Designing a minibinder for a PadR domain

A surface that mixes small hydrophobic side chains with histidines, aromatic rings and scattered charges poses an awkward problem: a binder must cover the greasy parts without stranding polar groups away from water. Here that surface belonged to a PadR N-terminal domain-containing transcription regulator from Myxococcia, and the binder was a helical protein of 76 residues. All structures and binding outcomes below were computed, not measured.

Target sequence: MSQKALKELMVLSTIRAHPAHGYALTAMLTHGVGWTLGLTKPTIYAILKRFEKHAWVQFETAKDSNFPERQIYHLTEQGEQAYFDLLRSCAKDKQLPVLPLVGLLAHLDDLPQTEQTDTLQHLLSIRQTQLEQLQEFPAHEGNAGAAITLTLEQLALEIKTLRQLLGDEVTDAPSTSKHQ

Starting binder: SSVRRNLDFLYWVLRMAAKSNDSDETLDDLYDDALRVADRAETRAEQERLKREARRRYEEAKRLLEETRAARRAAQ

Predicted structure:
Amino acid sequence: MSQKALKELMVLSTIRAHPAHGYALTAMLTHGVGWTLGLTKPTIYAILKRFEKHAWVQFETAKDSNFPERQIYHLTEQGEQAYFDLLRSCAKDKQLPVLPLVGLLAHLDDLPQTEQTDTLQHLLSIRQTQLEQLQEFPAHEGNAGAAITLTLEQLALEIKTLRQLLGDEVTDAPSTSKHQ
Amino acid sequence: SSVRRNLDFLYWVLRMAAKSNDSDETLDDLYDDALRVADRAETRAEQERLKREARRRYEEAKRLLEETRAARRAAQ
């Protein structure tokens, strides 16, 4: 429920800041801070279809585009209002967000030991890649910058926890230096 | 500036899409969107400079995408 509202807020905010073609928009949402919400391409397109139905988005065909006939998403006046309505509603939500890693770890002991180790190694590898990629994210000011910093600190903490669970003798990297 | 910030974001997304083995169409869309953002610069000279940068970034991303695909094939 709060996850759905946050996903819609993220899609509206991204279109508001970066009117864009559909493929570019989905890439912005799947690689940016939106990955923390588990946005997938099918979910993004379902959200965009709802926004079209609500008249929150409109299209324009780019003139002089290298790739004509592909439409650019823009917020309508109603979409702009919906963005602020969602932002205010999300700010008042008292529900705590779900932390997927915590939920998975709480039940991991139910798997055979070799599967536990394989799962922990996989999760570690994903987090290391995400940290490297997000560290190159362009600088942002104010609360947006704080959101990026918070995400980086969360990834670092998750990596530390996963390494501790795997033990000091296990390393996934060929080098002793941190990933960049 | 809003133009510079938008372009920096698009270039970051372009690199991430290439590293993630995304489609050629995704890189093409990002490039076209970057050209459109560059058109918002106040002078033609700046527009032309930004479009040359966008072209370089797009070409770099295409090379990176091919490197990603080659690395994945070698790992199979």

Each variant was made from the best design so far, called the parent. The first was T26I+D29Q, in the binder's second helix. T26 grazed target Y23 and A27, while D29 lay against target H21, Y23 and A24, hydrogen-bonded to the Y23 backbone and formed a salt bridge with R70. Predicted binding was far weaker. No reliable pose emerged; losing the aspartate's interactions may have mattered, but the isoleucine could also have been responsible.

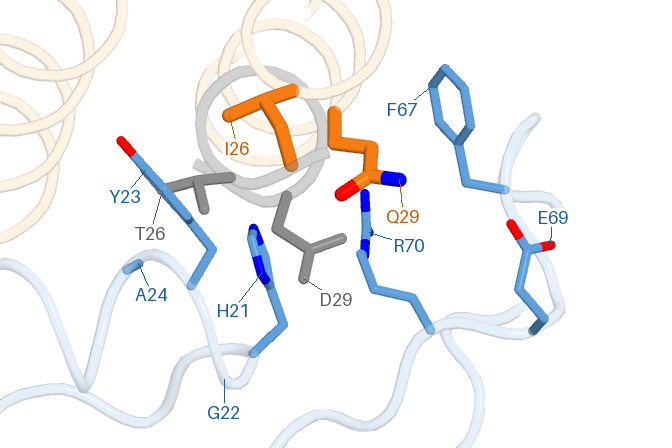
T26I+D29Q near target H21, Y23, A24 and R70, with old side chains gray, new ones orange and target residues blue. Here and below, any dashes link polar atoms that lie close in one sampled model; only those that persist from model to model count as bonds in the text.

D22W replaced a binder loop aspartate that paired with target K41. Computed binding went down sharply, and the binder could not be placed with confidence. Tryptophan cannot keep the salt bridge, and its bulk may have suited the loop poorly.

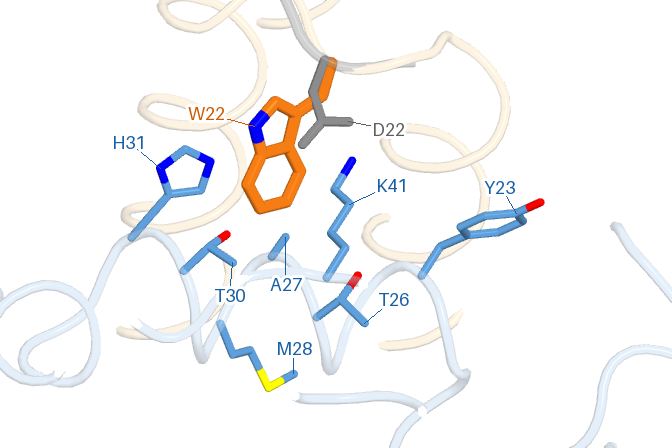
D22W laid onto the parent's pose, near target Y23, H31 and K41.

In the first helix, M16H changed a methionine resting against target H31 and Q133. This was a much poorer predicted binder, with no trustworthy pose. A rigid, polar ring probably could not fit where the flexible methionine had.

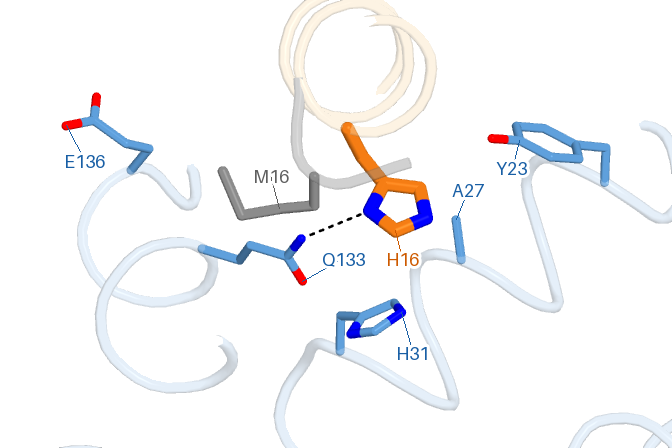
M16H beside target H31, Q133 and E136.

E25W+Y31H altered a second-helix glutamate touching target Y23 and a tyrosine skimming target N66. Predicted binding was weaker. The pose shifted, with W25 against target E69 and R70 and the new histidine lacking a steady partner. Binder D32 lost its hydrogen bond to target S65, so the new packing may have come at the expense of the original fit.

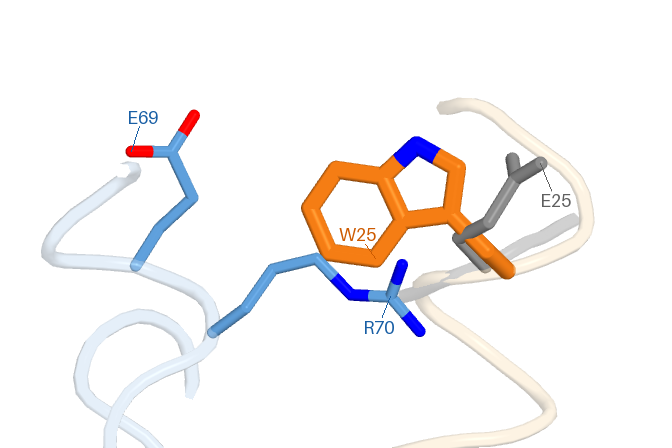
E25W near target E69 and R70, with the parent laid onto the new pose.

W12I+R36W involved both helices. W12 lay among target H31, G32, E136, F137 and P138 and hydrogen-bonded to the Q133 backbone; R36 touched target I72 and bonded to the P19 backbone. Computed binding fell steeply, leaving no dependable pose. Isoleucine lacks both the broad ring and its hydrogen-bond donor, a plausible cause, though the edits were not separated.

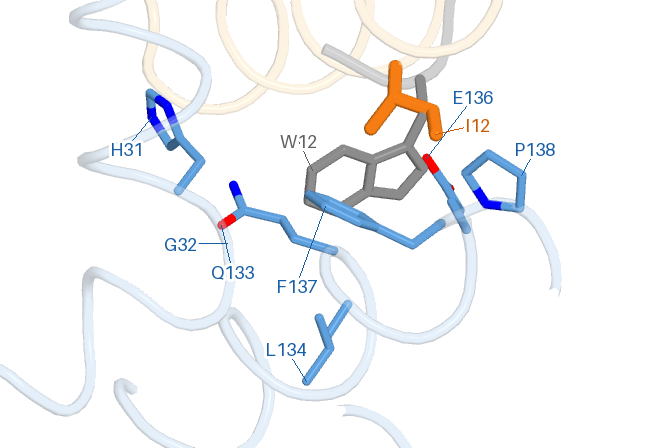
W12I among target H31, Q133, F137 and P138.

R15Y+L35F replaced an arginine salt-bridged to target E136 and a leucine just reaching target N66. Predicted binding was essentially unchanged, and the parent stayed. F35 settled against N66, but Y15 only brushed E136, and binder K19 also lost its bridge to that glutamate. Added packing may have offset the lost charge pairing.

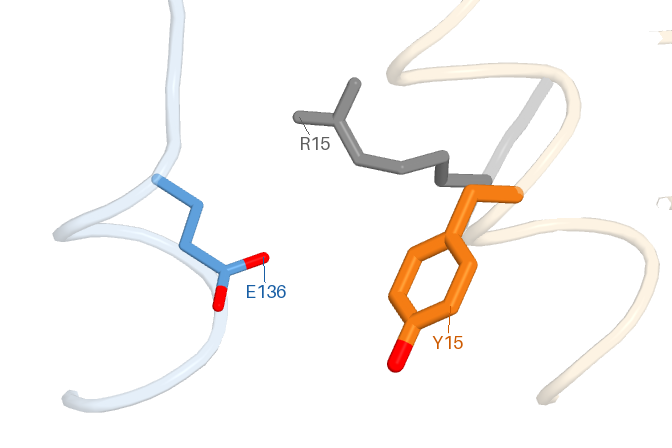
R15Y beside target E136.

D33Y changed a second-helix aspartate that touched target A20 and hydrogen-bonded to both the backbone and side chain of H21. Computed binding went up, and this became the parent. The tyrosine hydrogen-bonded to target H18 and covered H18, P19, A20 and M28, while binder L10 and L30 gained contacts with target M28 and A27, respectively. The ring probably suited this partly hydrophobic patch because it buried surface while still offering a polar tip.

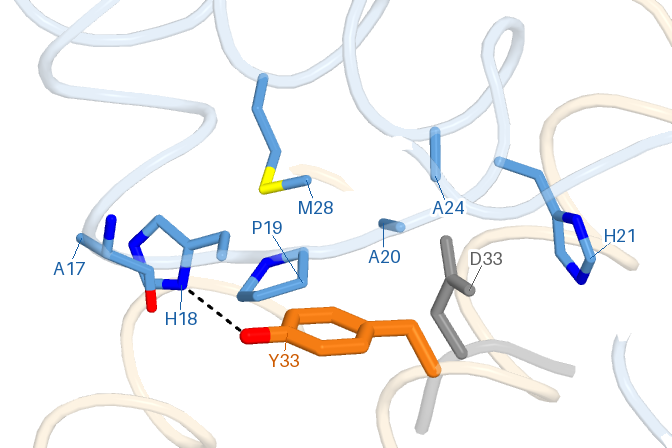
D33Y among target H18, P19, A20, H21 and M28.

V13G+E25D shortened a first-helix valine lying on target A27, M28 and H31, and the glutamate against target Y23. The result was a far poorer predicted binder whose placement was uncertain. Glycine removes hydrophobic packing and tends to loosen a helix, although the aspartate may have contributed too.

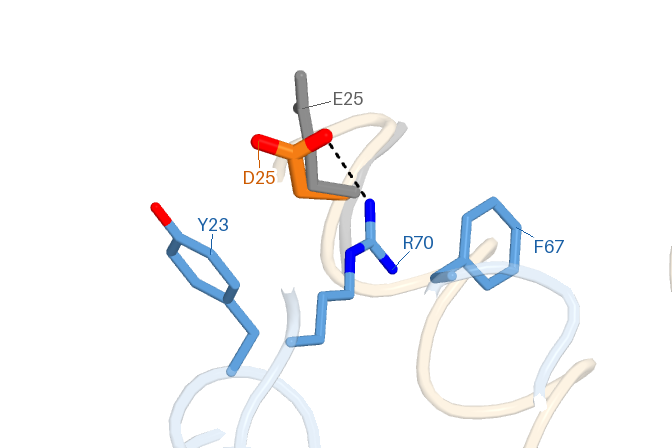
E25D near target Y23, F67 and R70.

W12Y+D29G exchanged the tryptophan against target H31, E136, F137 and P138, along with the aspartate that touched target H21, Y23 and A24 and paired with R70. Predicted binding was stronger, and both edits were kept. Y12 packed along target Q133, E136, F137 and P138 and made the Q133 backbone hydrogen bond, which W12 lacked in this parent. G29 made only glancing contact, while binder A17 and D22 reached target H31. Smaller side chains may have let the binder settle differently, but neither edit can be credited alone.

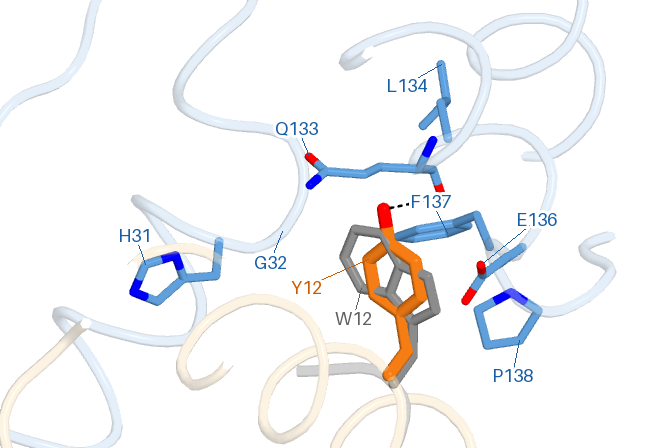
W12Y among target Q133, E136, F137 and P138.

N6D+E25Q added a negative charge at a position touching target H18 and removed one beside target Y23. This was a better predicted binder and became the parent. Both residues kept the same partners, so the contacts do not explain the gain.

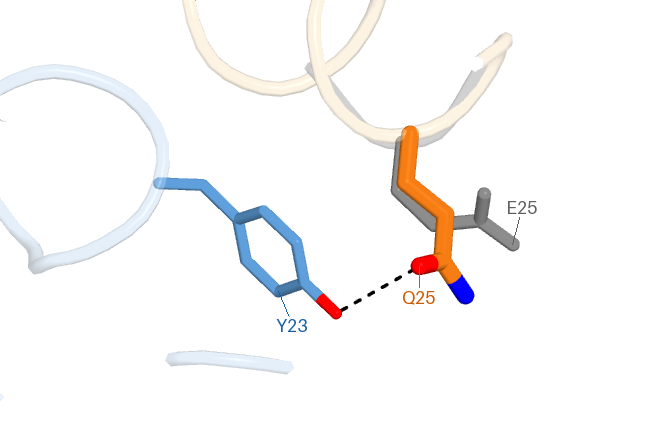
E25Q beside target Y23.

Y12W+Q25E restored starting residues in place of the tyrosine bonded to target Q133 and the glutamine on target Y23. Computed binding went down. W12 kept the backbone hydrogen bond and reached target H31 and G32, and E25 still touched Y23. The contacts offer no clear cause, but touching more of the target evidently did not ensure a better prediction.

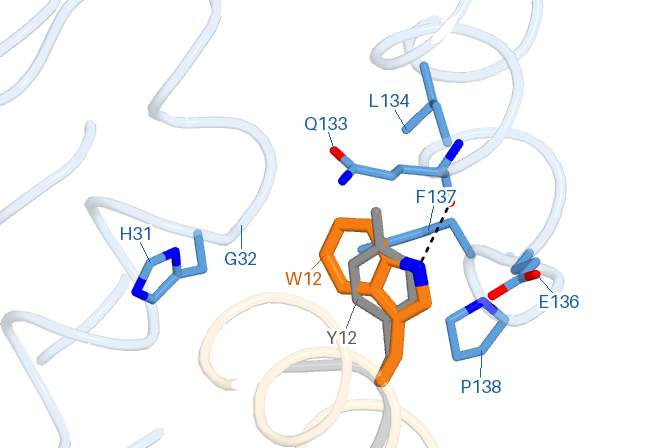
Y12W among target H31, G32, Q133 and F137.

Q25V+L30W changed that same glutamine and a second-helix leucine resting on target A27. Predicted binding was much weaker. The V25 backbone hydrogen-bonded to target Y23, and W30 covered target A27 and M28. However, binder L10, D28 and D32 lost their respective interactions with target M28, F67 and S65, suggesting that the larger ring may have disturbed the surrounding fit.

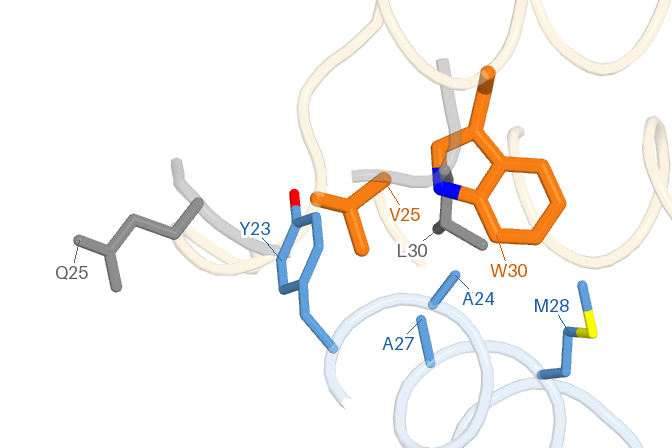
Q25V+L30W near target Y23, A24, A27 and M28.

Y12W+G29D reversed the earlier pair, replacing the tyrosine at target Q133 and a glycine whose backbone now hydrogen-bonded to target H21. It made a poorer predicted binder. D29 regained the salt bridge to target R70, but binder A17 and D22 lost target H31. Those contacts had arrived with Y12 and G29, supporting the idea that this pair seated the binder more favorably.

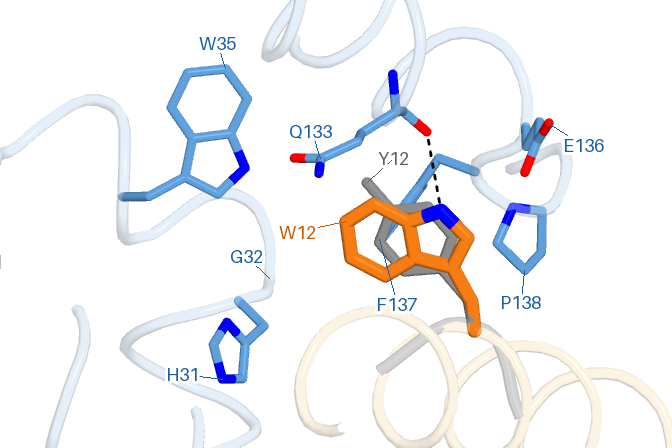
Y12W near target H31, W35, Q133 and F137.

F9S+M16T trimmed two first-helix side chains: the phenylalanine against target H18, M28, G32 and F137, and the methionine against target H31 and Q133. Computed binding dropped a long way. Of those partners, serine kept only F137 and threonine only H31. These short, polar residues probably left hydrophobic surface uncovered.

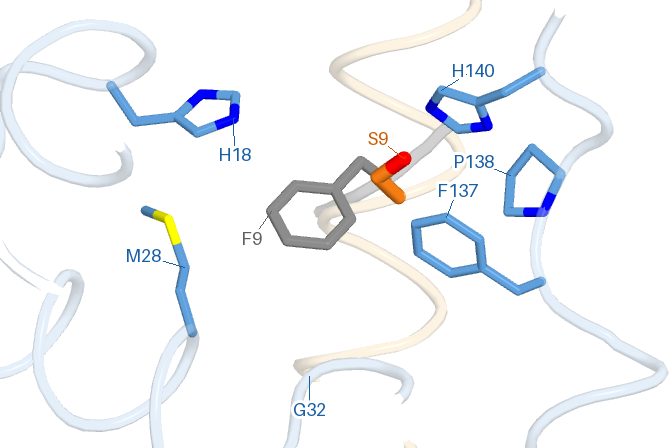
F9S among target H18, M28, G32 and F137.

Y12L, on its own, removed the ring that lay along target E136, F137 and P138 and bonded to the Q133 backbone. Predicted binding weakened. Leucine retained E136 and F137 but lost Q133 and P138, and binder K19 lost its salt bridge. Hydrophobicity alone seemed insufficient here without the ring's reach and hydrogen-bond donor.

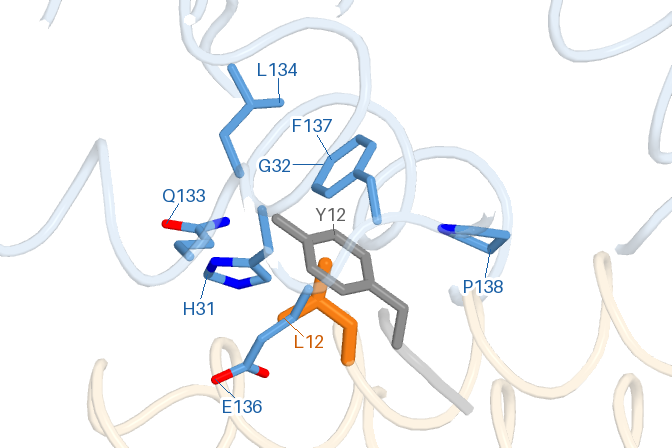
Y12L among target Q133, E136, F137 and P138.

R15N+A17T changed the arginine paired with target E136 and an alanine touching target H31. Computed binding went down. N15 found no steady partner, T17 only grazed target A27 and H31, and binder D22 lost its hold on H31. Either the missing salt bridge, without the extra packing seen in R15Y+L35F, or crowding by the branched threonine could explain this.

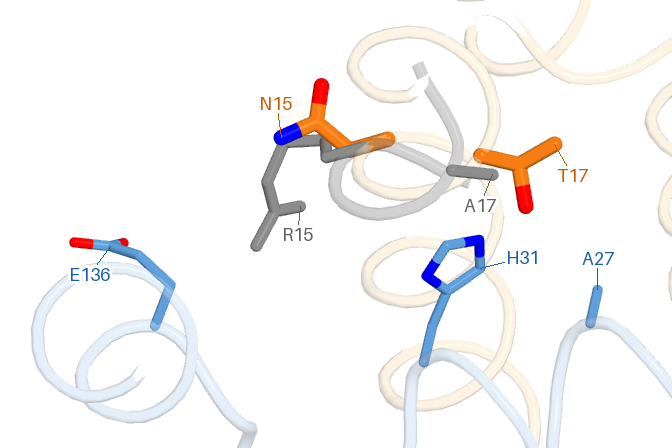
R15N+A17T near target A27, H31 and E136.

F9I+M16N again replaced the phenylalanine spanning target H18, M28, G32 and F137 and the methionine on target H31 and Q133. The variant was a poorer predicted binder. N16 kept both partners and added a hydrogen bond to the H31 backbone, whereas I9 touched only target H140. The new bond perhaps could not compensate for vacating the phenylalanine's patch.

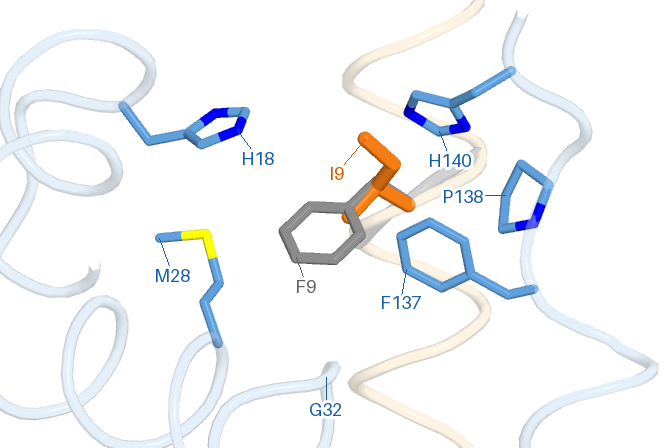
F9I near target H18, M28, F137 and H140.

D6S changed the first-helix aspartate lying against target H18. Predicted binding stayed about the same, and the parent was retained. Serine scarcely reached H18, suggesting that neither close packing nor negative charge was essential there.

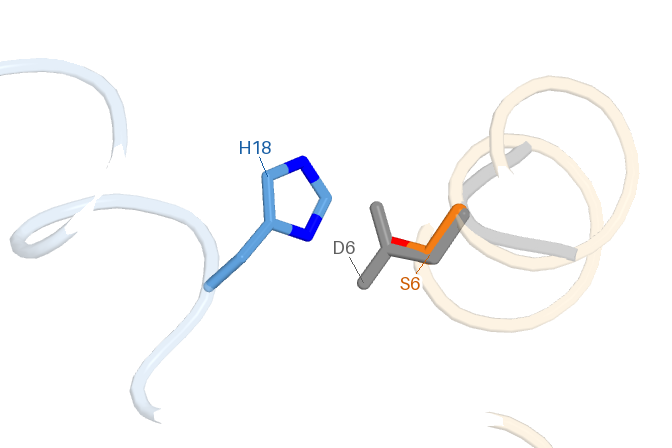
D6S beside target H18.

The best design overall carried N6D+W12Y+E25Q+D29G+D33Y. It was a far better predicted binder than the start, with a confidently modelled interface.

Final binder: SSVRRDLDFLYYVLRMAAKSNDSDQTLDGLYDYALRVADRAETRAEQERLKREARRRYEEAKRLLEETRAARRAAQ

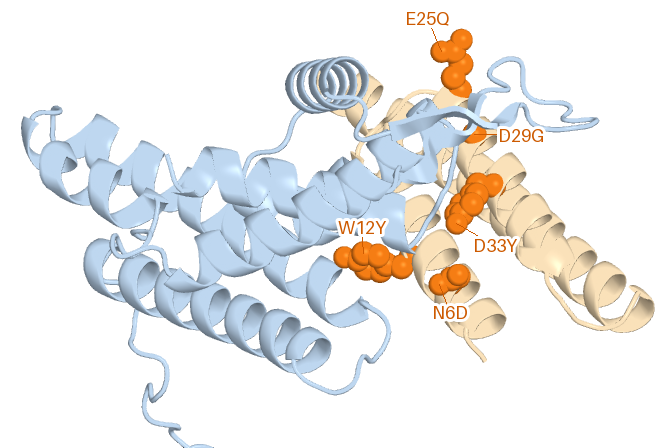
The final complex, with the target pale blue, the binder pale orange and side chains that differ from the start as orange spheres.

For this target, the predictions favored aromatic residues at binder positions 9, 12 and 33: phenylalanine over target M28 and F137, a tyrosine bonding to the target Q133 backbone, and another tyrosine against target H18 and M28. Single edits supported both tyrosines, as well as flexible M16 against target H31 and acidic D22 beside target K41. The evidence for F9, hydrophobic V13 and L30, small A17 and G29, and neutral Q25 came from paired edits and was less certain.

Binder position 6 tolerated serine, and the R15 salt bridge was dispensable in a variant that gained packing elsewhere. The predictions disfavored variants that stripped the first helix of its rings or hydrophobic side chains, and those carrying tryptophan at positions 22, 25, 30 or 36. They favored rings where the target offered a matching patch, with compact neighbors that appeared to leave both helices room to sit against it.